Antibody Fv variants against an SH3 domain-containing protein

The target is an SH3 domain-containing protein from Alphaproteobacteria.

Target sequence: MRYRVIEGWTATYPTAIAVRRGDPVTLDGRRDDWEGHLWVWAQARDGCEGWIPDDCVADGQATRDFDAMELTCGAGAILEGIEQTHGWVLCRASDGRSGWVPSNTLVALSD

Starting Fv, numbered sequentially along each chain (H: heavy, L: light; target residues take no prefix): VH: QVQLVQSGAEVKKPGASVKVSCKASGYTFTFYYLNWMRQAPGQGLEWMGWINPSSGGTTYADKFQGRVTFTLDTSISTAYMELSRLRSDDTAVYYCARDNQPRGLGLVGYWGQGTLVTVSS VL: DVVMTQSPLSLPVTLGQPASISCRSSQSLQFSPGFSFLHWYLQKPGQSPQLLIYLTSYRASGVPDRFSGSGSGTDFTLKISRVEAEDVGVYYCMQNKQTPLTFGQGTKLEIK

Computed backbone of the complex, before any changes:
């Protein structure tokens, strides 16, 4: 699925939390509702913190791999969607960079 | 561009309530948390809490719990802060301020112009 | 609550000279290796605060490179390599690792 960016996005953080299935994950109880999707604030084994989908953690462990790195992109850009979860789309830009973009900044293009 | 325009200055008596408005423009209102801050004359900044415009969920600093209420009117991209049972030490400039990312962290990048609330007998 | 302590509280500086402001937190603010939930704001006279530095050392959009931030864990520094007249105001450090969000007392920078 290809997308056009209708509102530009700038990655907030120079690094992002990343977890692998089975990694210990610590939660501090912070939660955020994004477009009906629940995100939880987490700390990974390396001490990096960030929002992850609520279903990425159970019993203090990551349930799957998740890397929260965001993609900086300008309005009008065309992106290839790789994966979608919790109101965000993992995208690849034409220059080969990849990262998450909020789905409400995107409009799907027909093939 | 991103703009937060607050309601005008108010003079109140002790025991009254005040409601400050914050109208947002230049961005999608429901994308970003809004914070409320205050600054007493000659003093530093104090965080009062935040609201998630997507869900209406609020967090209030303990000091203001029970006296402050944050509300929204998303149809006009406007947030409100109401502070009740005013005291003279509530005299301050009140700010609304937007987080710069959708899921909030309190990383406040855009501020309203401030609203002076004076509480005097 | 995380207590933020700034030093000095008053900072008179000659134009063109460097300035340095210290901020200490009562708890670690670490976000990731090398970065902490520590941010710097400038409130110019008669204006709202504006973000200068975020996550210890990143300059906000439009902030000149004469401003730099550094530090780790609990001890942080804002530096201005060459103070200009437009830098006058009150500087605040702020943490957002946990609620309530808390600010330092402020450092008033003045031209002497």

Nothing here was measured; structures and binding effects alike are computational predictions.

H:Pro102 to Val is predicted to be a wash, so the start remains the baseline. In this CDR-H3 position, valine still rests against the target's Trp9 and Trp34 but loses proline's contact with Trp88, apparently at little cost.

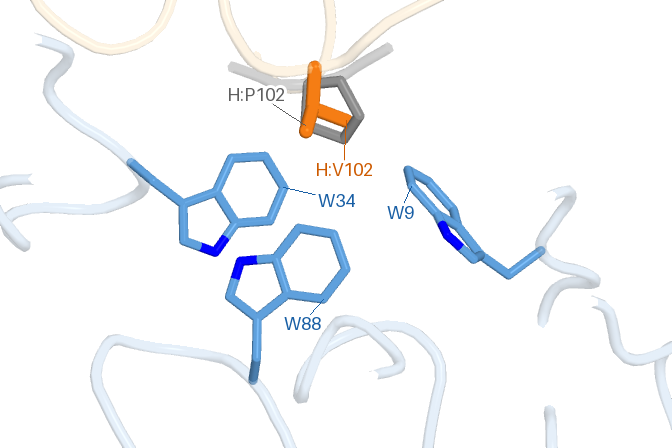
H:Pro102 to Val near Trp9, Trp34 and Trp88, with the old side chain gray, the new one orange and target residues blue. Each close-up shows one of several predicted models, with close polar atoms joined by dashes; the text follows the consensus of the predictions, so the two can differ.

Computationally, the variant carrying L:Lys97 to Arg binds better and becomes the baseline. Both CDR-L3 residues form a salt bridge with Glu49 and a backbone hydrogen bond to Arg30. Arginine's broader charged group may pair better with Glu49, despite lying close to the positive Arg30.

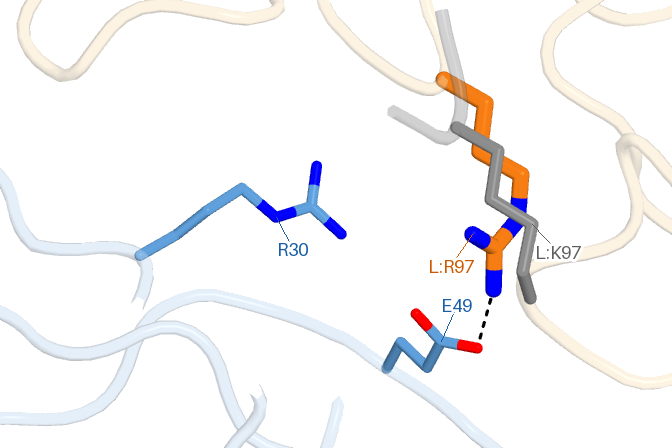
L:Lys97 to Arg beside target Arg30 and Glu49.

With H:Gly104 to Arg and L:Ser32 to Arg, the Fv is expected to perform on a par with the baseline, and neither edit is kept. H:Arg104 adds hydrogen bonds to the backbone of Ala11 and Thr12, while L:Arg32 leaves Cys48 to bond with Thr15. Losses elsewhere, including the H:Thr28 bond to Glu7, may offset these gains.

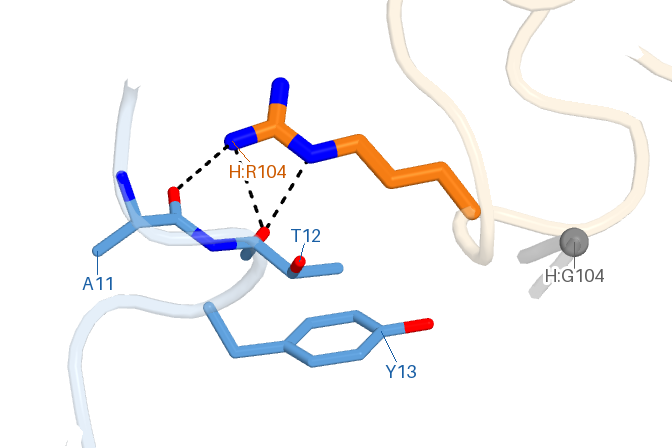
H:Gly104 to Arg beside target Ala11, Thr12 and Tyr13.

H:Asn100 to Leu with H:Gln101 to Ala is a predicted improvement, and both carry forward. Leucine packs against Thr12, which asparagine only grazes. Alanine gives up a hydrogen bond to Thr12 but sits against both it and Tyr13, and H:Leu107 also reaches Tyr13. This patch seems to suit nonpolar packing, though the two CDR-H3 edits cannot be credited separately.

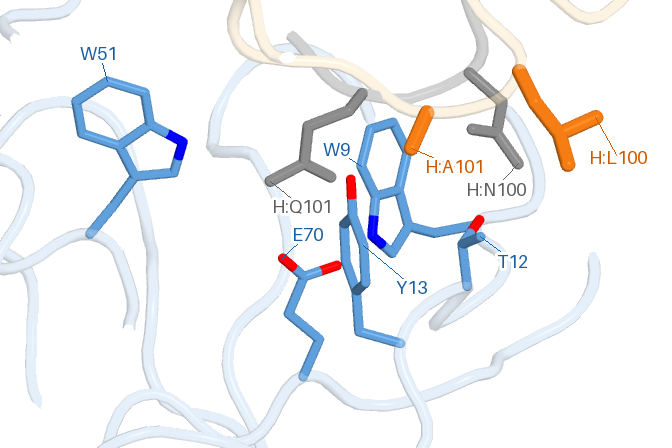
H:Asn100 to Leu and H:Gln101 to Ala near target Trp9, Thr12 and Tyr13.

In the model, the variant carrying H:Leu107 to Glu and L:Arg97 to Lys binds far worse than the baseline and is dropped. Glutamate keeps the Tyr13 contact and adds a hydrogen bond, but stripping water from its charge may cost more than that returns. Lysine retains the Glu49 salt bridge, although it already ranks below arginine when compared alone.

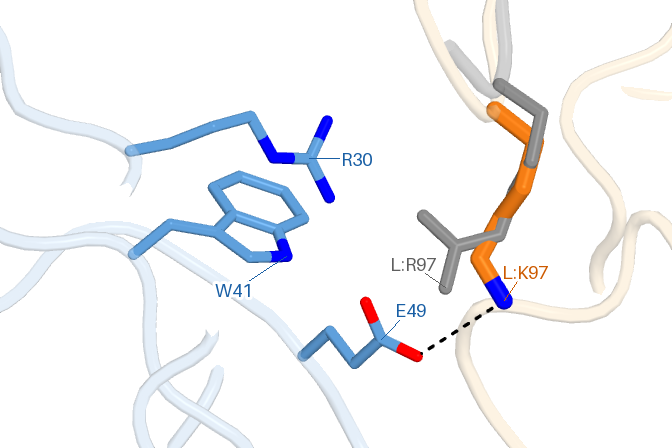
L:Arg97 to Lys near target Arg30, Trp41 and Glu49.

The form with H:Ser55 to Asn and H:Gly104 to Phe is predicted to perform far worse, so the baseline stands. Asparagine adds a hydrogen bond from CDR-H2 to Asp33, and phenylalanine lies against Thr12 and Tyr13. However, H:Phe31 loses Trp9 and Trp34, and H:Ser54 loses its bond to the Glu35 backbone. The added bulk may shift how the Fv sits.

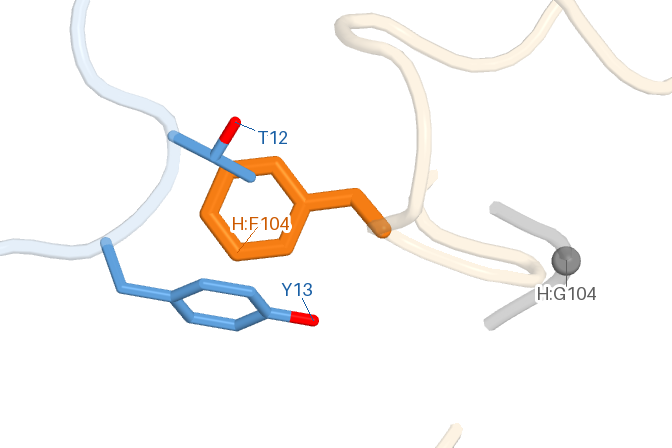
H:Gly104 to Phe by target Thr12 and Tyr13, with the old binder overlaid on the new pose.

Combining H:Tyr33 to Asp, H:Gly104 to Ala and L:Arg97 to Glu gives a large predicted impairment, and none is kept. The tyrosine's hydrogen bond to Asp32 and the arginine's salt bridge to Glu49 both disappear, while alanine merely brushes Thr12 and Tyr13. Each new acid replaces the partner of a target acid, so repulsion plausibly contributes.

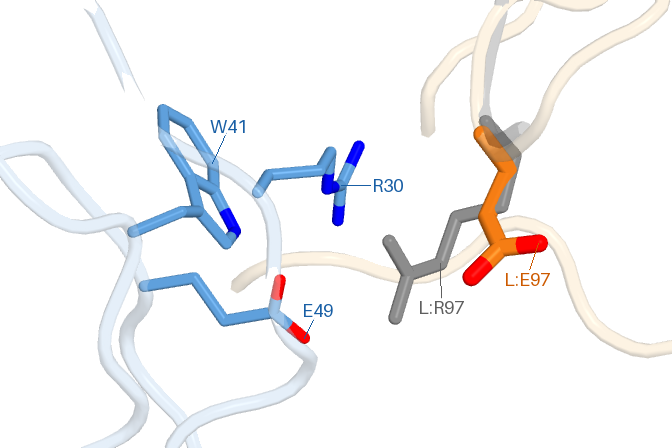
L:Arg97 to Glu near target Arg30, Trp41 and Glu49.

Computationally, the variant carrying H:Leu100 to Ile, H:Arg103 to Ser and L:Ser32 to Leu compares very unfavorably and is discarded. It cannot be placed reliably on the target, so its contacts are unknown. In the baseline, H:Arg103 lies among Trp34, Trp39, Trp51 and Trp88 and pairs with Glu70. Serine would probably leave that pocket unfilled, but the other edits could also disturb packing at Thr12 and Cys48.

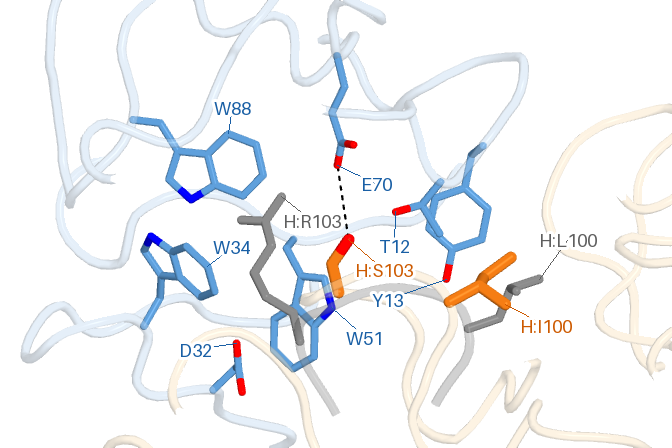
H:Arg103 to Ser and H:Leu100 to Ile, with target residues including Thr12, Trp51, Glu70 and Trp88.

The L:Phe31 to Lys form is expected to perform worse than the baseline and is set aside. This CDR-L1 phenylalanine leans on Thr15 and shares a backbone-to-backbone hydrogen bond with Glu49. Lysine makes only glancing contacts, suggesting that the ring helps hold the loop's backbone in position.

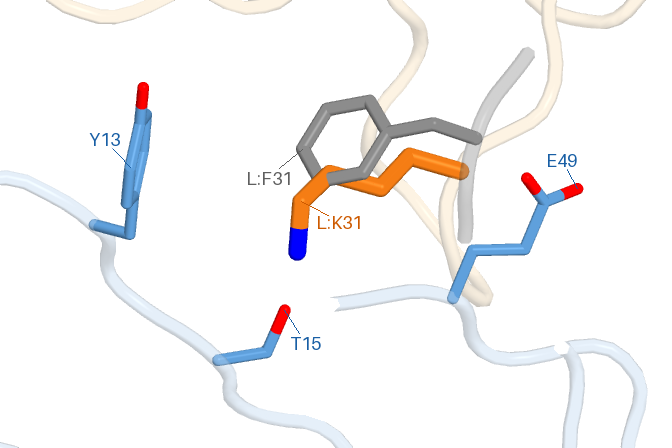
L:Phe31 to Lys near target Tyr13, Thr15 and Glu49.

H:Thr30 to Asn is a predicted wash, leaving the baseline unchanged. Either side chain only skims Glu35, which fits a CDR-H1 position at the edge of the interface.

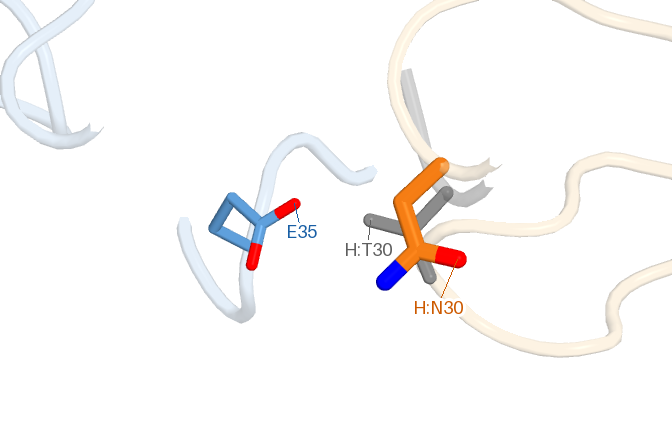
H:Thr30 to Asn beside target Glu35.

The variant carrying H:Phe31 to Asn and H:Leu34 to Ile is computed to bind better and becomes the baseline. Asparagine keeps the Trp34 contact and trades the ring's wider packing for a hydrogen bond to Asn104. Nearby, the H:Thr28 backbone gains a bond to Glu7. Neither H:Leu34 nor H:Ile34 contacts the target consistently, so any contribution there is probably indirect.

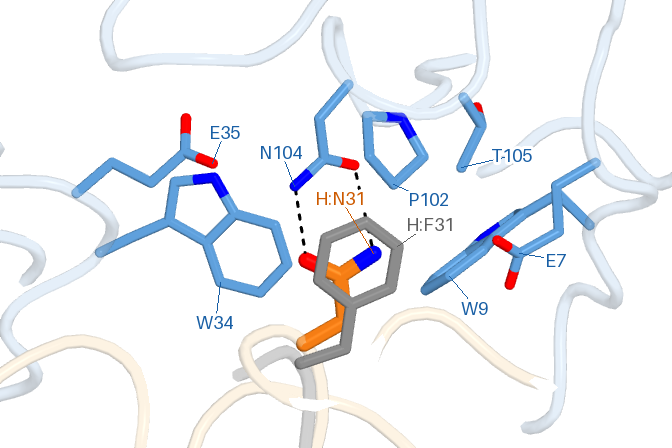
H:Phe31 to Asn among target residues including Trp9, Trp34 and Asn104.

With H:Asn31 to Phe, L:Phe35 to Asn and L:Arg97 to Lys, the Fv is predicted to perform worse, and the baseline stays. H:Phe31 regains Trp9 and Thr105 at the expense of the Asn104 hydrogen bond, and L:Asn35 loses most of the ring's contact with Pro14 and Thr15. The return to the less favored lysine could explain some of the decline.

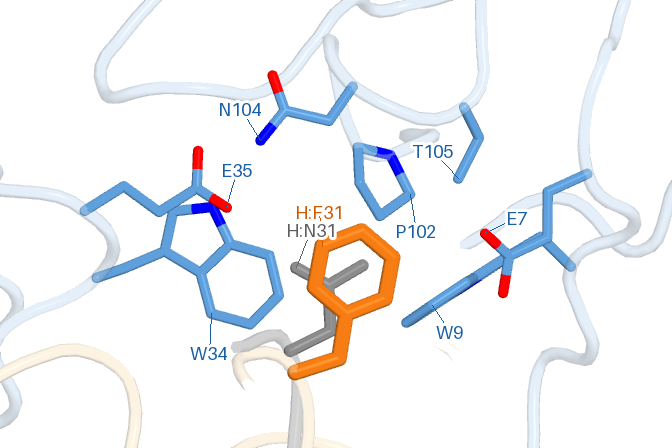
H:Asn31 to Phe among target residues including Trp9, Trp34, Asn104 and Thr105.

Combining H:Ala101 to Gly, H:Arg103 to Phe and L:Phe35 to Asn gives a predicted improvement, and all three carry forward. H:Phe103 forfeits the Glu70 salt bridge but stays among Trp34, Trp39, Trp51 and Trp88, a natural setting for an aromatic ring. H:Asn52 and the H:Gly104 backbone gain hydrogen bonds to Asp32. Meanwhile, H:Gly101 has less contact with Thr12 and Tyr13, as does L:Asn35 with Pro14 and Thr15. Aromatic packing is a plausible source of the gain, but no variant isolates it.

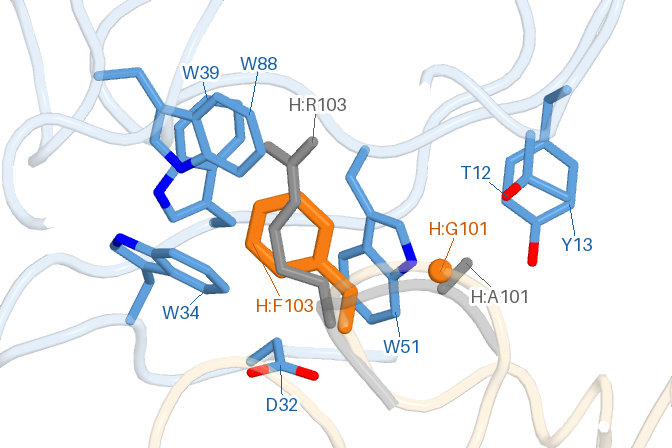
H:Arg103 to Phe and H:Ala101 to Gly near target Thr12, Tyr13, Trp34, Trp39, Trp51 and Trp88.

In the model, the variant carrying H:Asn31 to Trp and L:Arg97 to Asp binds far worse and is dropped. Tryptophan spreads over Trp9, Trp34, Asn104 and Thr105 and hydrogen-bonds to Glu35. Aspartate loses both the Glu49 salt bridge and the backbone bond to Arg30. Charge reversal is the likelier cause, though tryptophan's bulk may also matter.

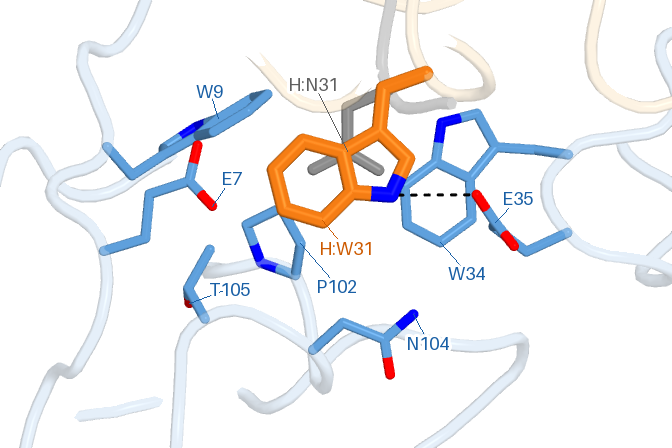
H:Asn31 to Trp among target residues including Trp9, Trp34, Glu35 and Asn104.

The form with H:Tyr27 to Lys, H:Leu100 to His and H:Phe103 to Asn is expected to perform far worse, so none is adopted. H:Lys27 gains a backbone hydrogen bond to Glu7, while H:His100 still touches Thr12 but loses its backbone bond there. H:Asn103 bonds to Glu70 and abandons the tryptophans, probably a poor trade.

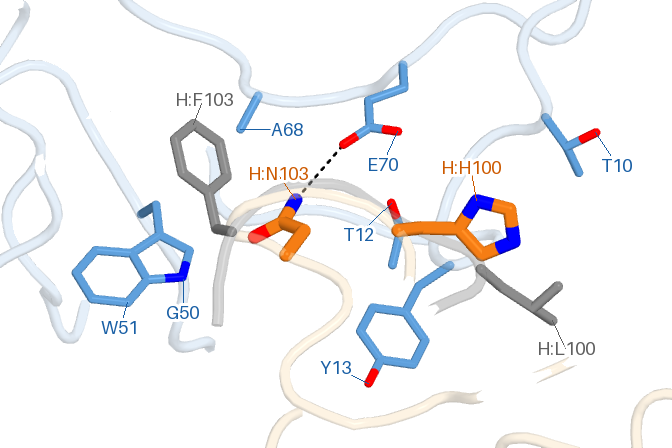
H:Phe103 to Asn and H:Leu100 to His near target Thr12, Trp51 and Glu70, with the old binder overlaid on the new pose.

Together, H:Tyr33 to Ser, H:Leu105 to Pro and L:Phe37 to Trp are a large predicted impairment and are not kept. No dependable bound structure emerges, so the cause is uncertain. In the baseline, H:Tyr33 bonds to Asp32, while H:Leu105 and L:Phe37 pack against Trp41. Serine may be too short, proline may distort CDR-H3, and tryptophan may crowd the site.

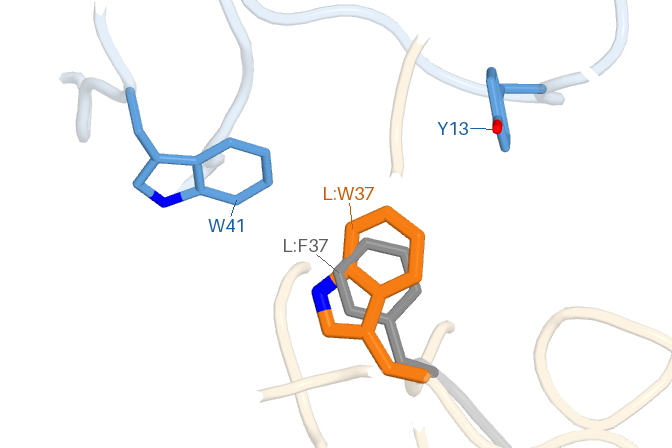
L:Phe37 to Trp near target Tyr13 and Trp41.

The best design overall is predicted to bind far better than the start. It carries H:Phe31 to Asn, H:Leu34 to Ile, H:Asn100 to Leu, H:Gln101 to Gly, H:Arg103 to Phe, L:Phe35 to Asn and L:Lys97 to Arg.

Its sequence: VH: QVQLVQSGAEVKKPGASVKVSCKASGYTFTNYYINWMRQAPGQGLEWMGWINPSSGGTTYADKFQGRVTFTLDTSISTAYMELSRLRSDDTAVYYCARDLGPFGLGLVGYWGQGTLVTVSS VL: DVVMTQSPLSLPVTLGQPASISCRSSQSLQFSPGNSFLHWYLQKPGQSPQLLIYLTSYRASGVPDRFSGSGSGTDFTLKISRVEAEDVGVYYCMQNRQTPLTFGQGTKLEIK

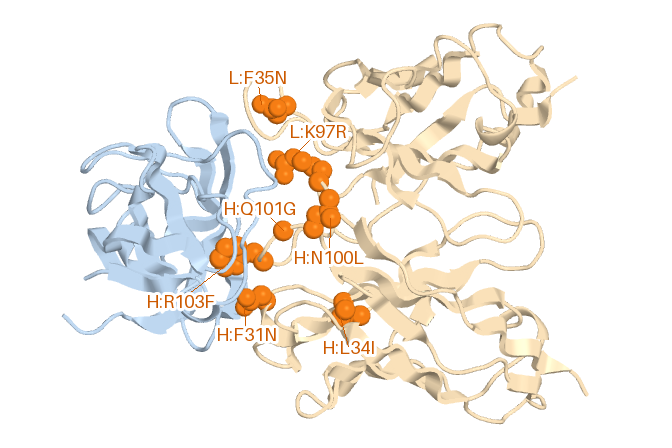
The final complex, with the target pale blue, the binder pale orange and side chains that differ from the start as orange spheres.

For this target, the predictions favor a CDR-H3 with a large side chain such as phenylalanine at H:103 among the tryptophans, and proline or valine at H:102. Around Thr12, Tyr13 and Trp41, they favor leucines at H:100, H:105 and H:107, with a small residue at H:101. Beyond that loop, the preferred designs have hydrogen bonds from H:Tyr33 to Asp32 and H:Asn31 to Asn104. The clearest single-edit evidence supports phenylalanine at L:31 and arginine at L:97, both engaging Glu49.

The predictions argue against acids at L:97, H:33 or H:107, short polar residues at H:103, phenylalanine at H:104 and proline at H:105, although each warning comes from combined edits. An extra hydrogen bond alone is a poor guide, since several variants gain one and are still predicted to bind far worse.